Researcher: The surface this minibinder covers on its target, a DinB-like domain-containing protein from Actinomycetes, is mostly helical, with nonpolar side chains, several charged ones and a stretch of loop.

The target sequence is: MEPWGAALYGDPCEACGFDWSLTPQEALGWVSGWGPRLAEVTAGAEGTERRPPRRWSVTEYVCHVGDNLRQWSERVQSALLAQQPAVGGYDPDALAAARGYAALPLPVAAWSSRLAATTWVEVLGRALHDNVELQHVTRGTQTAADVARNNCHDAHHHLWDIEQILSLRL

The 78-residue starting binder is: MLSERQKEYHREYAQFVKASIREAIKDMKAAKEARGGGEAAEEEFEEFKRLVKQQLRYQARDTGNEALLEAIAELFGD

Modelled complex:
């Protein structure tokens, strides 16, 4: 099985400082604040800013966070209904290219990510209440709490990437 | 094949999206008016709507959300 979470990123995350002991409720709280937090971090930004060797622009990171939350919301909702096959990974670079992240205006990406965050919090709240589990083809069984932490880390980590691009927290 | 519960979730999501888009369109229209309108501002507003529609269609097709496809058609006058 592939390493994931703290086993992959360190505890706390070596890059963004994410604390893996964060409770699932705290993860939901953090993601519920995504919209205002993103608006603050990206105030005055164009969205096209890049800072190599980071792979993406500000807008591309925002698009990625939104799509990650959206895909996991659908996976978790299917698991709530006990009617899904095992889930697998996806190629985030291929998705970014296929959906044209680089060409999107930041306001569109930000709006889309806010919708995804709101939906995610509702779906994950239900999954936590129902103790939902998912089968991941390369990671094994993941609880709703595992998914909540992993998805919260993705958003937290890529907000850190955005801050680094914009020179807010070097 | 989607269950009735999954279809209900998709409908709820589509209604949430409709409300969010109406607010976003209202805000972008106000921003266009604040610039005094004109051809450039009008083109930016139409491009914003086109891109929002495109991204919503990607979401709907990826998830098989037919209610969202219907909402997109209603909102954008298809």
């Amino acid at each position: 099985m592939e390493p994931w979470g703290a086993a992959l990123y360190g505890d706390p995350c070596e890059a963004c400082g994410f604390d893996w002991s964060l409770t699932p409720q705290e993860a939901l709280g953090w993601v519920s604040g995504w919209g205002p937090r993103l608006a603050e971090v990206t105030a005055g930004a164009e969205g096209t800013e890049r800072r190599p060797p980071r792979r993406w622009s500000v807008t591309e990171y925002v698009c990625h966070v939104g799509d990650n939350l959206r895909q996991w919301s659908e996976r978790v909702q299917s698991a709530l209904l006990a009617q899904q096959p095992a889930v697998g990974g996806y190629d985030p670079d291929a998705l970014a290219a296929a959906r044209g992240y680089a060409a999107l205006p930041l306001p569109v990406a930000a709006w889309s990510s806010r919708l995804a965050a709101t939906t995610w919090v509702e779906v994950l709240g239900r999954a936590l209440h129902d103790n939902v589990e998912l089968q991941h083809v390369t990671r094994g069984t993941q609880t709703a709490a595992d998914v909540a932490r992993n998805n919260c880390h993705d958003a937290h980590h890529h907000l850190w990437d955005i801050e680094q691009i914009l020179s807010l927290r070097l | 094949m989607l269950s009735e519960r999954q279809k209900e979730y998709h409908r709820e999501y589509a209604q949430f999206v409709k409300a969010s888009i109406r607010e976003a369109i209202k805000d972008m229209k106000a921003a266009k008016e604040a610039r005094g309108g004109g051809e450039a501002a009008e083109e930016e507003f139409e491009e914003f709507k086109r891109l929002v529609k495109q991204q919503l269609r990607y979401q709907a097709r990826d998830t098989g959300n037919e209610a969202l496809l219907e909402a997109i058609a209603e909102l954008f006058g298809d």

How are its variants judged?

Modeller: All structures and binding outcomes here come from computation, not from measurement. Each variant makes one replacement in the template, the best binder so far, and is compared with it.

Researcher: What does glutamate 33 to arginine do, in the binder's first helix?

Modeller: Glu33 has no stable contact with the target, and predicted binding stays about the same. Arg33 finds no partner either, which probably explains why reversing the charge is tolerated.

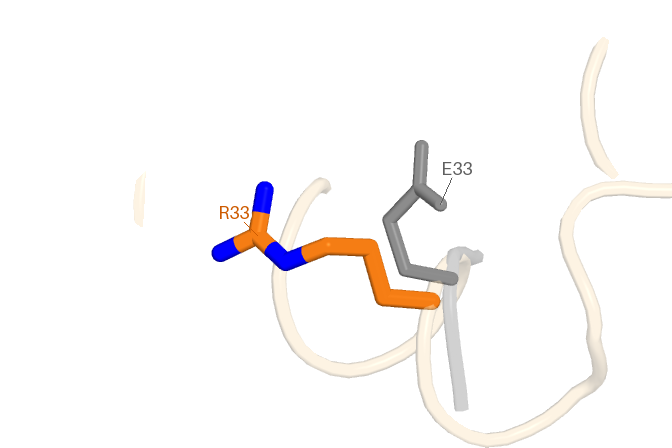
Glutamate 33 to arginine, with the old binder overlaid on the new pose, the old side chain gray and the new orange; target residues, blue in close-ups, are too distant to appear. These views use one predicted model apiece and draw its polar contacts as dashes; the text goes by what most predictions agree on, which may be fewer bonds.

Researcher: In the second helix, Phe48 rests against target Val108. What about phenylalanine 48 to leucine?

Modeller: Predicted binding is essentially unchanged. Leu48 leans on target Pro105 instead, so one nonpolar contact seems to substitute for another.

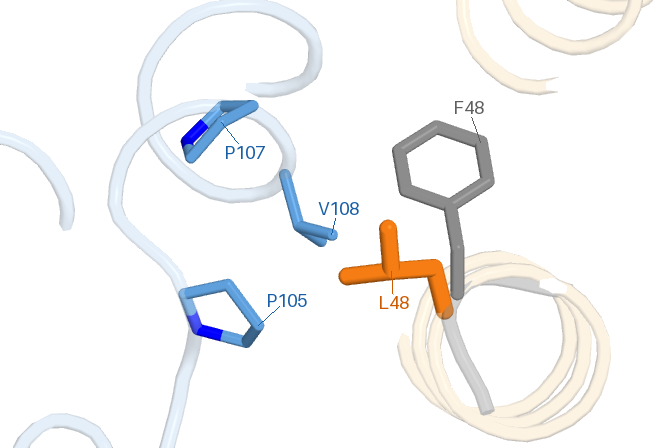
Phenylalanine 48 to leucine, with target Pro105, Pro107 and Val108.

Researcher: A turn along, Leu51 meets Pro105 in the target's loop. How does leucine 51 to glycine fare?

Modeller: It is predicted to boost binding greatly, and this variant becomes the template. Gly51 only grazes target Leu104 and Val108. Glycine usually costs helix stability, so a plausible inference is that leucine crowds the loop, and removing it lets the helix seat better.

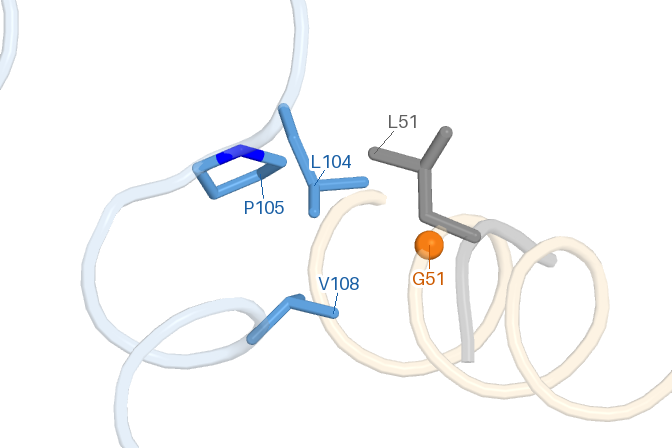
Leucine 51 to glycine, with target Leu104, Pro105 and Val108.

Researcher: And arginine 5 to lysine, where the first helix lies against target Leu81?

Modeller: There is no appreciable change in predicted binding. Lys5 keeps that contact, probably because both side chains offer leucine a long hydrocarbon stem.

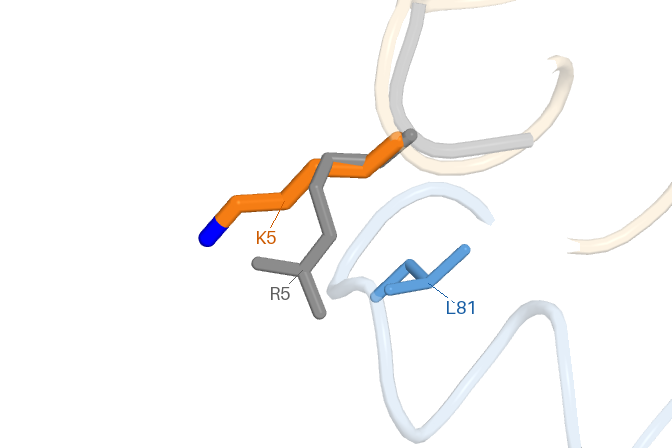
Arginine 5 to lysine, beside target Leu81.

Researcher: Leu69, in the binder's third helix, makes no lasting target contact. What follows from leucine 69 to phenylalanine?

Modeller: Predicted binding holds level. The ring also fails to engage the target, so the added nonpolar area apparently goes unused.

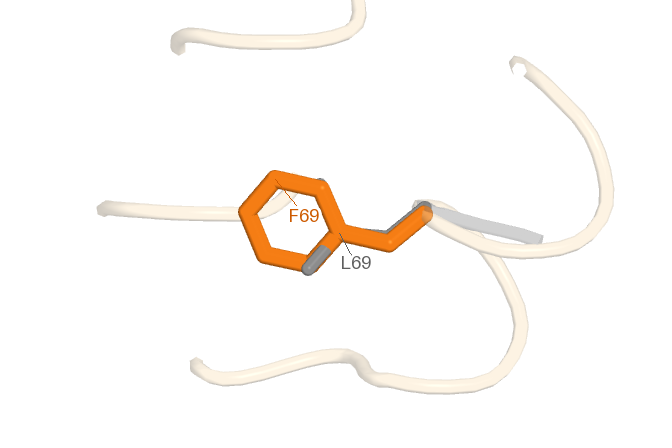
Leucine 69 to phenylalanine, with no target residue near enough to show.

Researcher: What about glutamine 54 to glutamate? That second-helix glutamine just brushes target Leu104.

Modeller: The variant roughly matches the template in predicted binding. Glu54 loses the faint contact, which suggests that it contributes little.

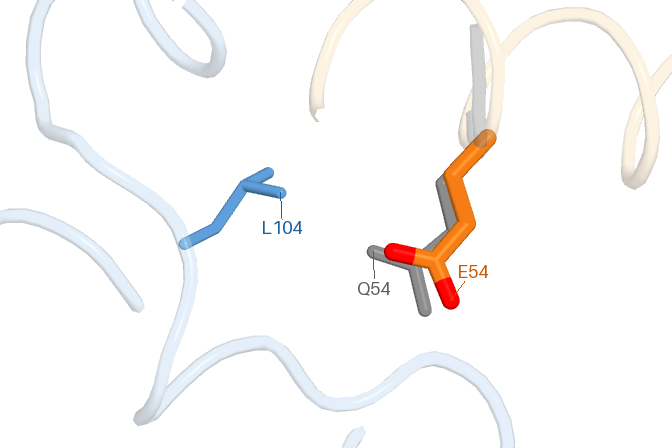
Glutamine 54 to glutamate, with target Leu104.

Researcher: Tyr13, in the first helix, sits against target Thr119. What happens with tyrosine 13 to aspartate?

Modeller: Predicted binding is weaker, so the template keeps tyrosine. Asp13 holds no stable contact. It is probably too short to cover the surface the ring covers, and its charge would be costly to bury.

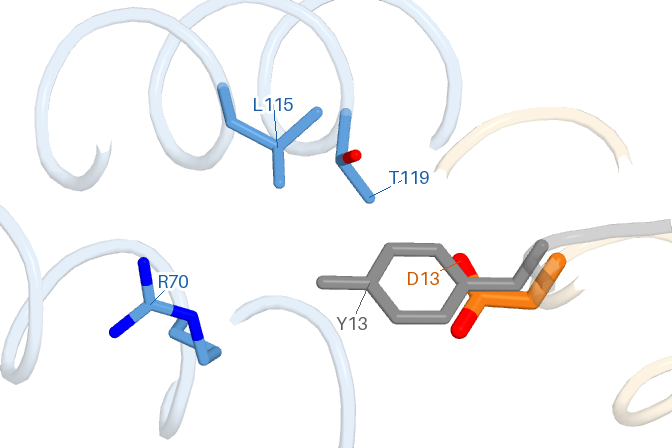
Tyrosine 13 to aspartate, with target Arg70, Leu115 and Thr119.

Researcher: Further along that helix, Ile21 touches target Trp111. And isoleucine 21 to alanine?

Modeller: Predicted binding is stronger, and the replacement joins Gly51 in the template. Ala21 still touches the tryptophan. A methyl group may fit against the broad ring more easily than a branched side chain, and alanine also favors helices.

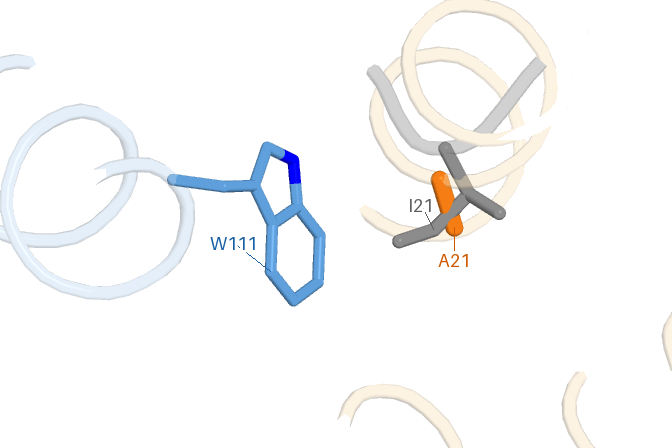
Isoleucine 21 to alanine, beside target Trp111.

Researcher: On this template, Arg5 still meets target Leu81. What does arginine 5 to lysine do here?

Modeller: Again, predicted binding hardly moves. Lysine makes the same contact and appears interchangeable with arginine, which stays.

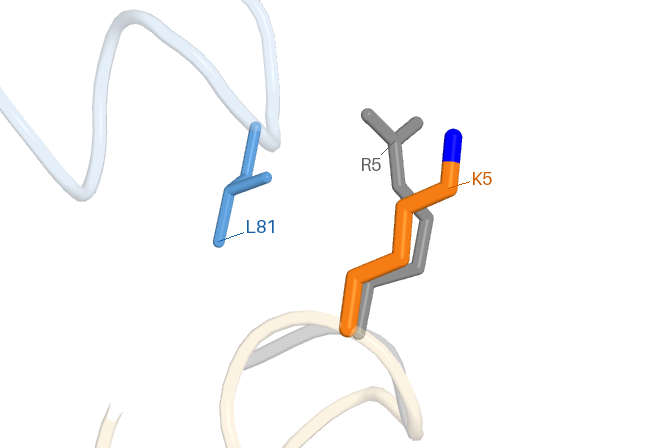
Arginine 5 to lysine on the updated template, with target Leu81.

Researcher: Tyr58, in the second helix, lies along target Arg99. How about tyrosine 58 to glutamine?

Modeller: It leaves predicted binding much as it is. Gln58 keeps the arginine contact, and binder Gln55 gains one with target Ser112. Either the ring is dispensable or the added contact offsets its loss. The template keeps tyrosine.

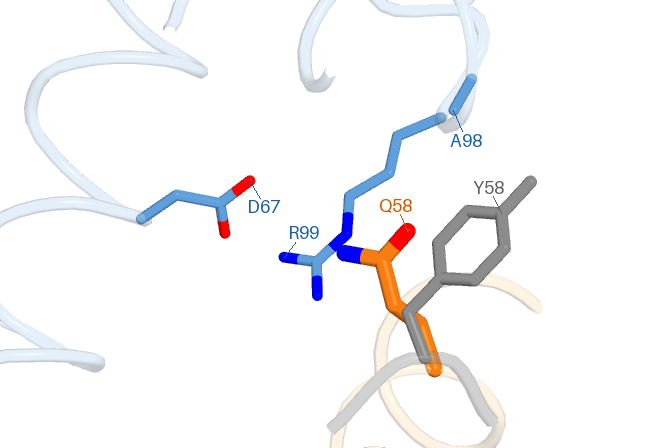
Tyrosine 58 to glutamine, with target Asp67, Ala98 and Arg99.

Researcher: In the same helix, Val52 rests on target Trp111. What comes of valine 52 to lysine?

Modeller: That is predicted to diminish binding sharply, and valine stays. The variant cannot be placed reliably on the target, so its contacts are unknown. A long, charged side chain probably fits poorly into the nonpolar space beside the tryptophan.

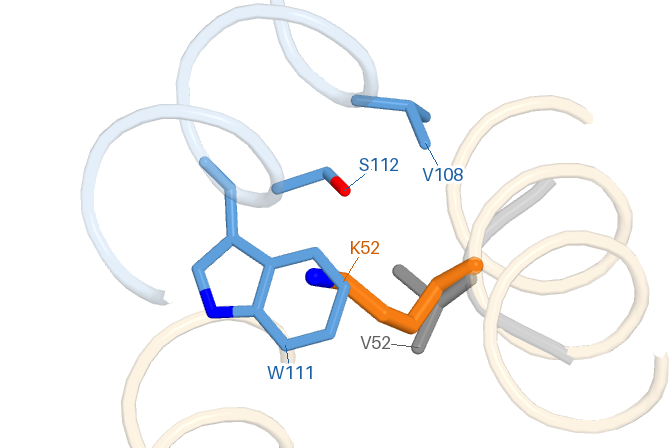
Valine 52 to lysine, with the variant overlaid on the template's pose beside target Val108, Trp111 and Ser112.

Researcher: The binder's terminal Asp78 has no regular target partner. What about aspartate 78 to glutamate?

Modeller: Predicted binding is comparable. Glu78 has no partner either, so lengthening this acid seems immaterial.

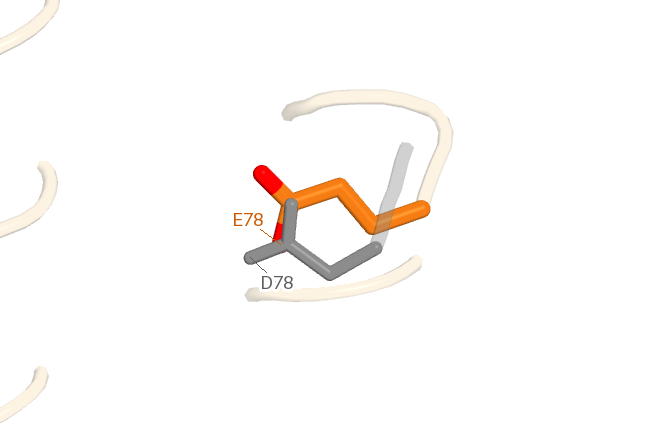
Aspartate 78 to glutamate, with no target residue in range.

Researcher: Back in the first helix, Val17 contacts target Leu115. How does valine 17 to alanine fare?

Modeller: The replacement is predicted to boost binding and enters the template. Ala17 only skims the leucine, so its contacts alone do not explain the gain. Less crowding or a more stable helix could account for it.

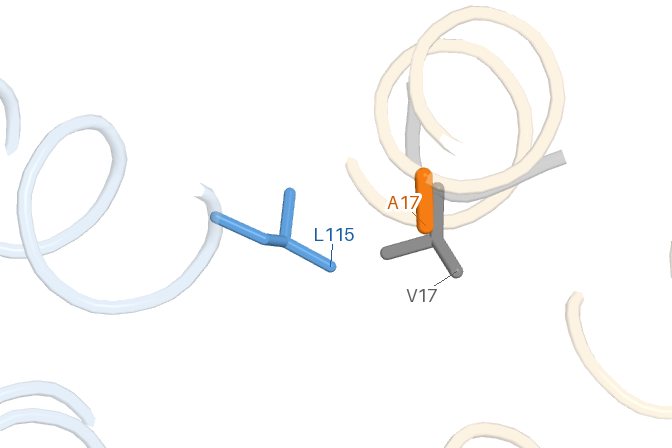
Valine 17 to alanine, beside target Leu115.

Researcher: And glycine 77 to glutamate, in the binder's tail, where glycine has no persistent target contact?

Modeller: No real shift in binding is predicted. Glu77 is likewise unengaged, presumably leaving its charge in water.

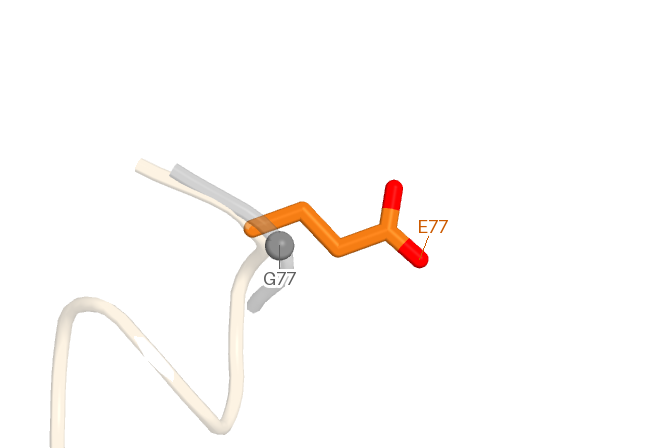
Glycine 77 to glutamate, with no target residue close enough to appear.

Researcher: Lys32, in the first helix, also lacks a stable contact. What does lysine 32 to leucine do?

Modeller: Predicted binding remains similar. Leu32 gains no contact, apparently having no target surface within reach.

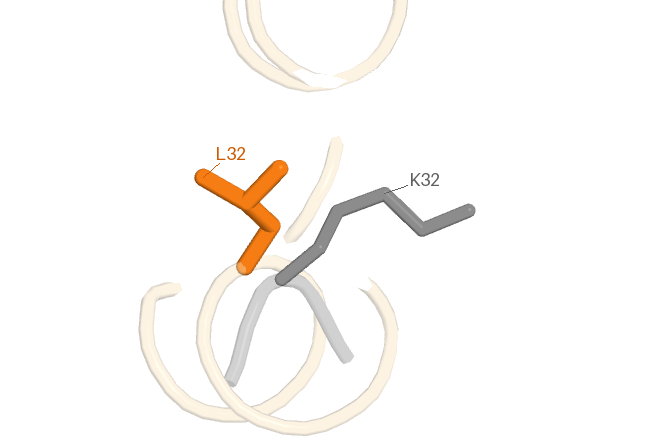
Lysine 32 to leucine, with no target residue nearby.

Researcher: Glu47, in the second helix, touches target Pro105. What about glutamate 47 to arginine?

Modeller: The two are about equal in predicted binding, so glutamate stays. Arg47 keeps the proline contact and adds a hydrogen bond to the backbone of target Ala103. That bond may merely replace one with water.

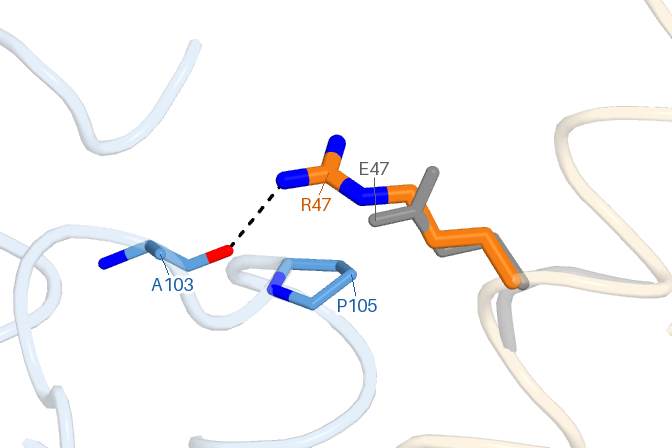
Glutamate 47 to arginine, with target Ala103 and Pro105.

Researcher: Which design comes out best overall?

Modeller: The one combining leucine 51 to glycine, isoleucine 21 to alanine and valine 17 to alanine. Its predicted binding is far stronger than the starting binder's, and its interface is modelled with confidence.

Its sequence is: MLSERQKEYHREYAQFAKASAREAIKDMKAAKEARGGGEAAEEEFEEFKRGVKQQLRYQARDTGNEALLEAIAELFGD

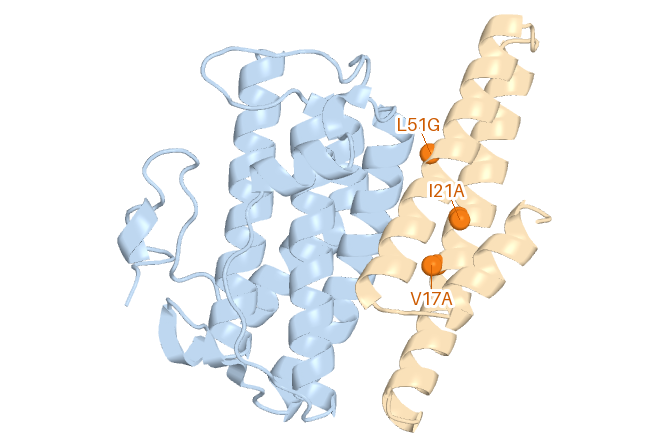
The final complex, with the target pale blue, the binder pale orange and the side chains that differ from the start as orange spheres.

Researcher: What does this target want from a binder?

Modeller: The predictions favor two helices fitted around a nonpolar patch centered on target Trp111. Binder Ala21, Ala24, Val52 and Leu56 surround that ring, and Ser20 hydrogen-bonds to it. Small side chains are preferred at three binder positions: glycine at 51, facing the target's loop, and alanine at 17 and 21. Smaller is not always favored, though, since tyrosine at 13, against target Thr119, outperforms aspartate. Position 48 accepts either phenylalanine or leucine, 5 arginine or lysine, and 58 tyrosine or glutamine.

In the modelled complex, binder Phe16 also covers target Leu115 and Thr118, and binder Asp62 forms a salt bridge with target Arg99, although no variant tests their importance. Replacements away from the interface make little predicted difference. Above all, the predictions favor keeping a compact nonpolar residue at 52 and the ring at 13, avoiding lysine and aspartate there respectively, and keeping branched side chains out of 17, 21 and 51.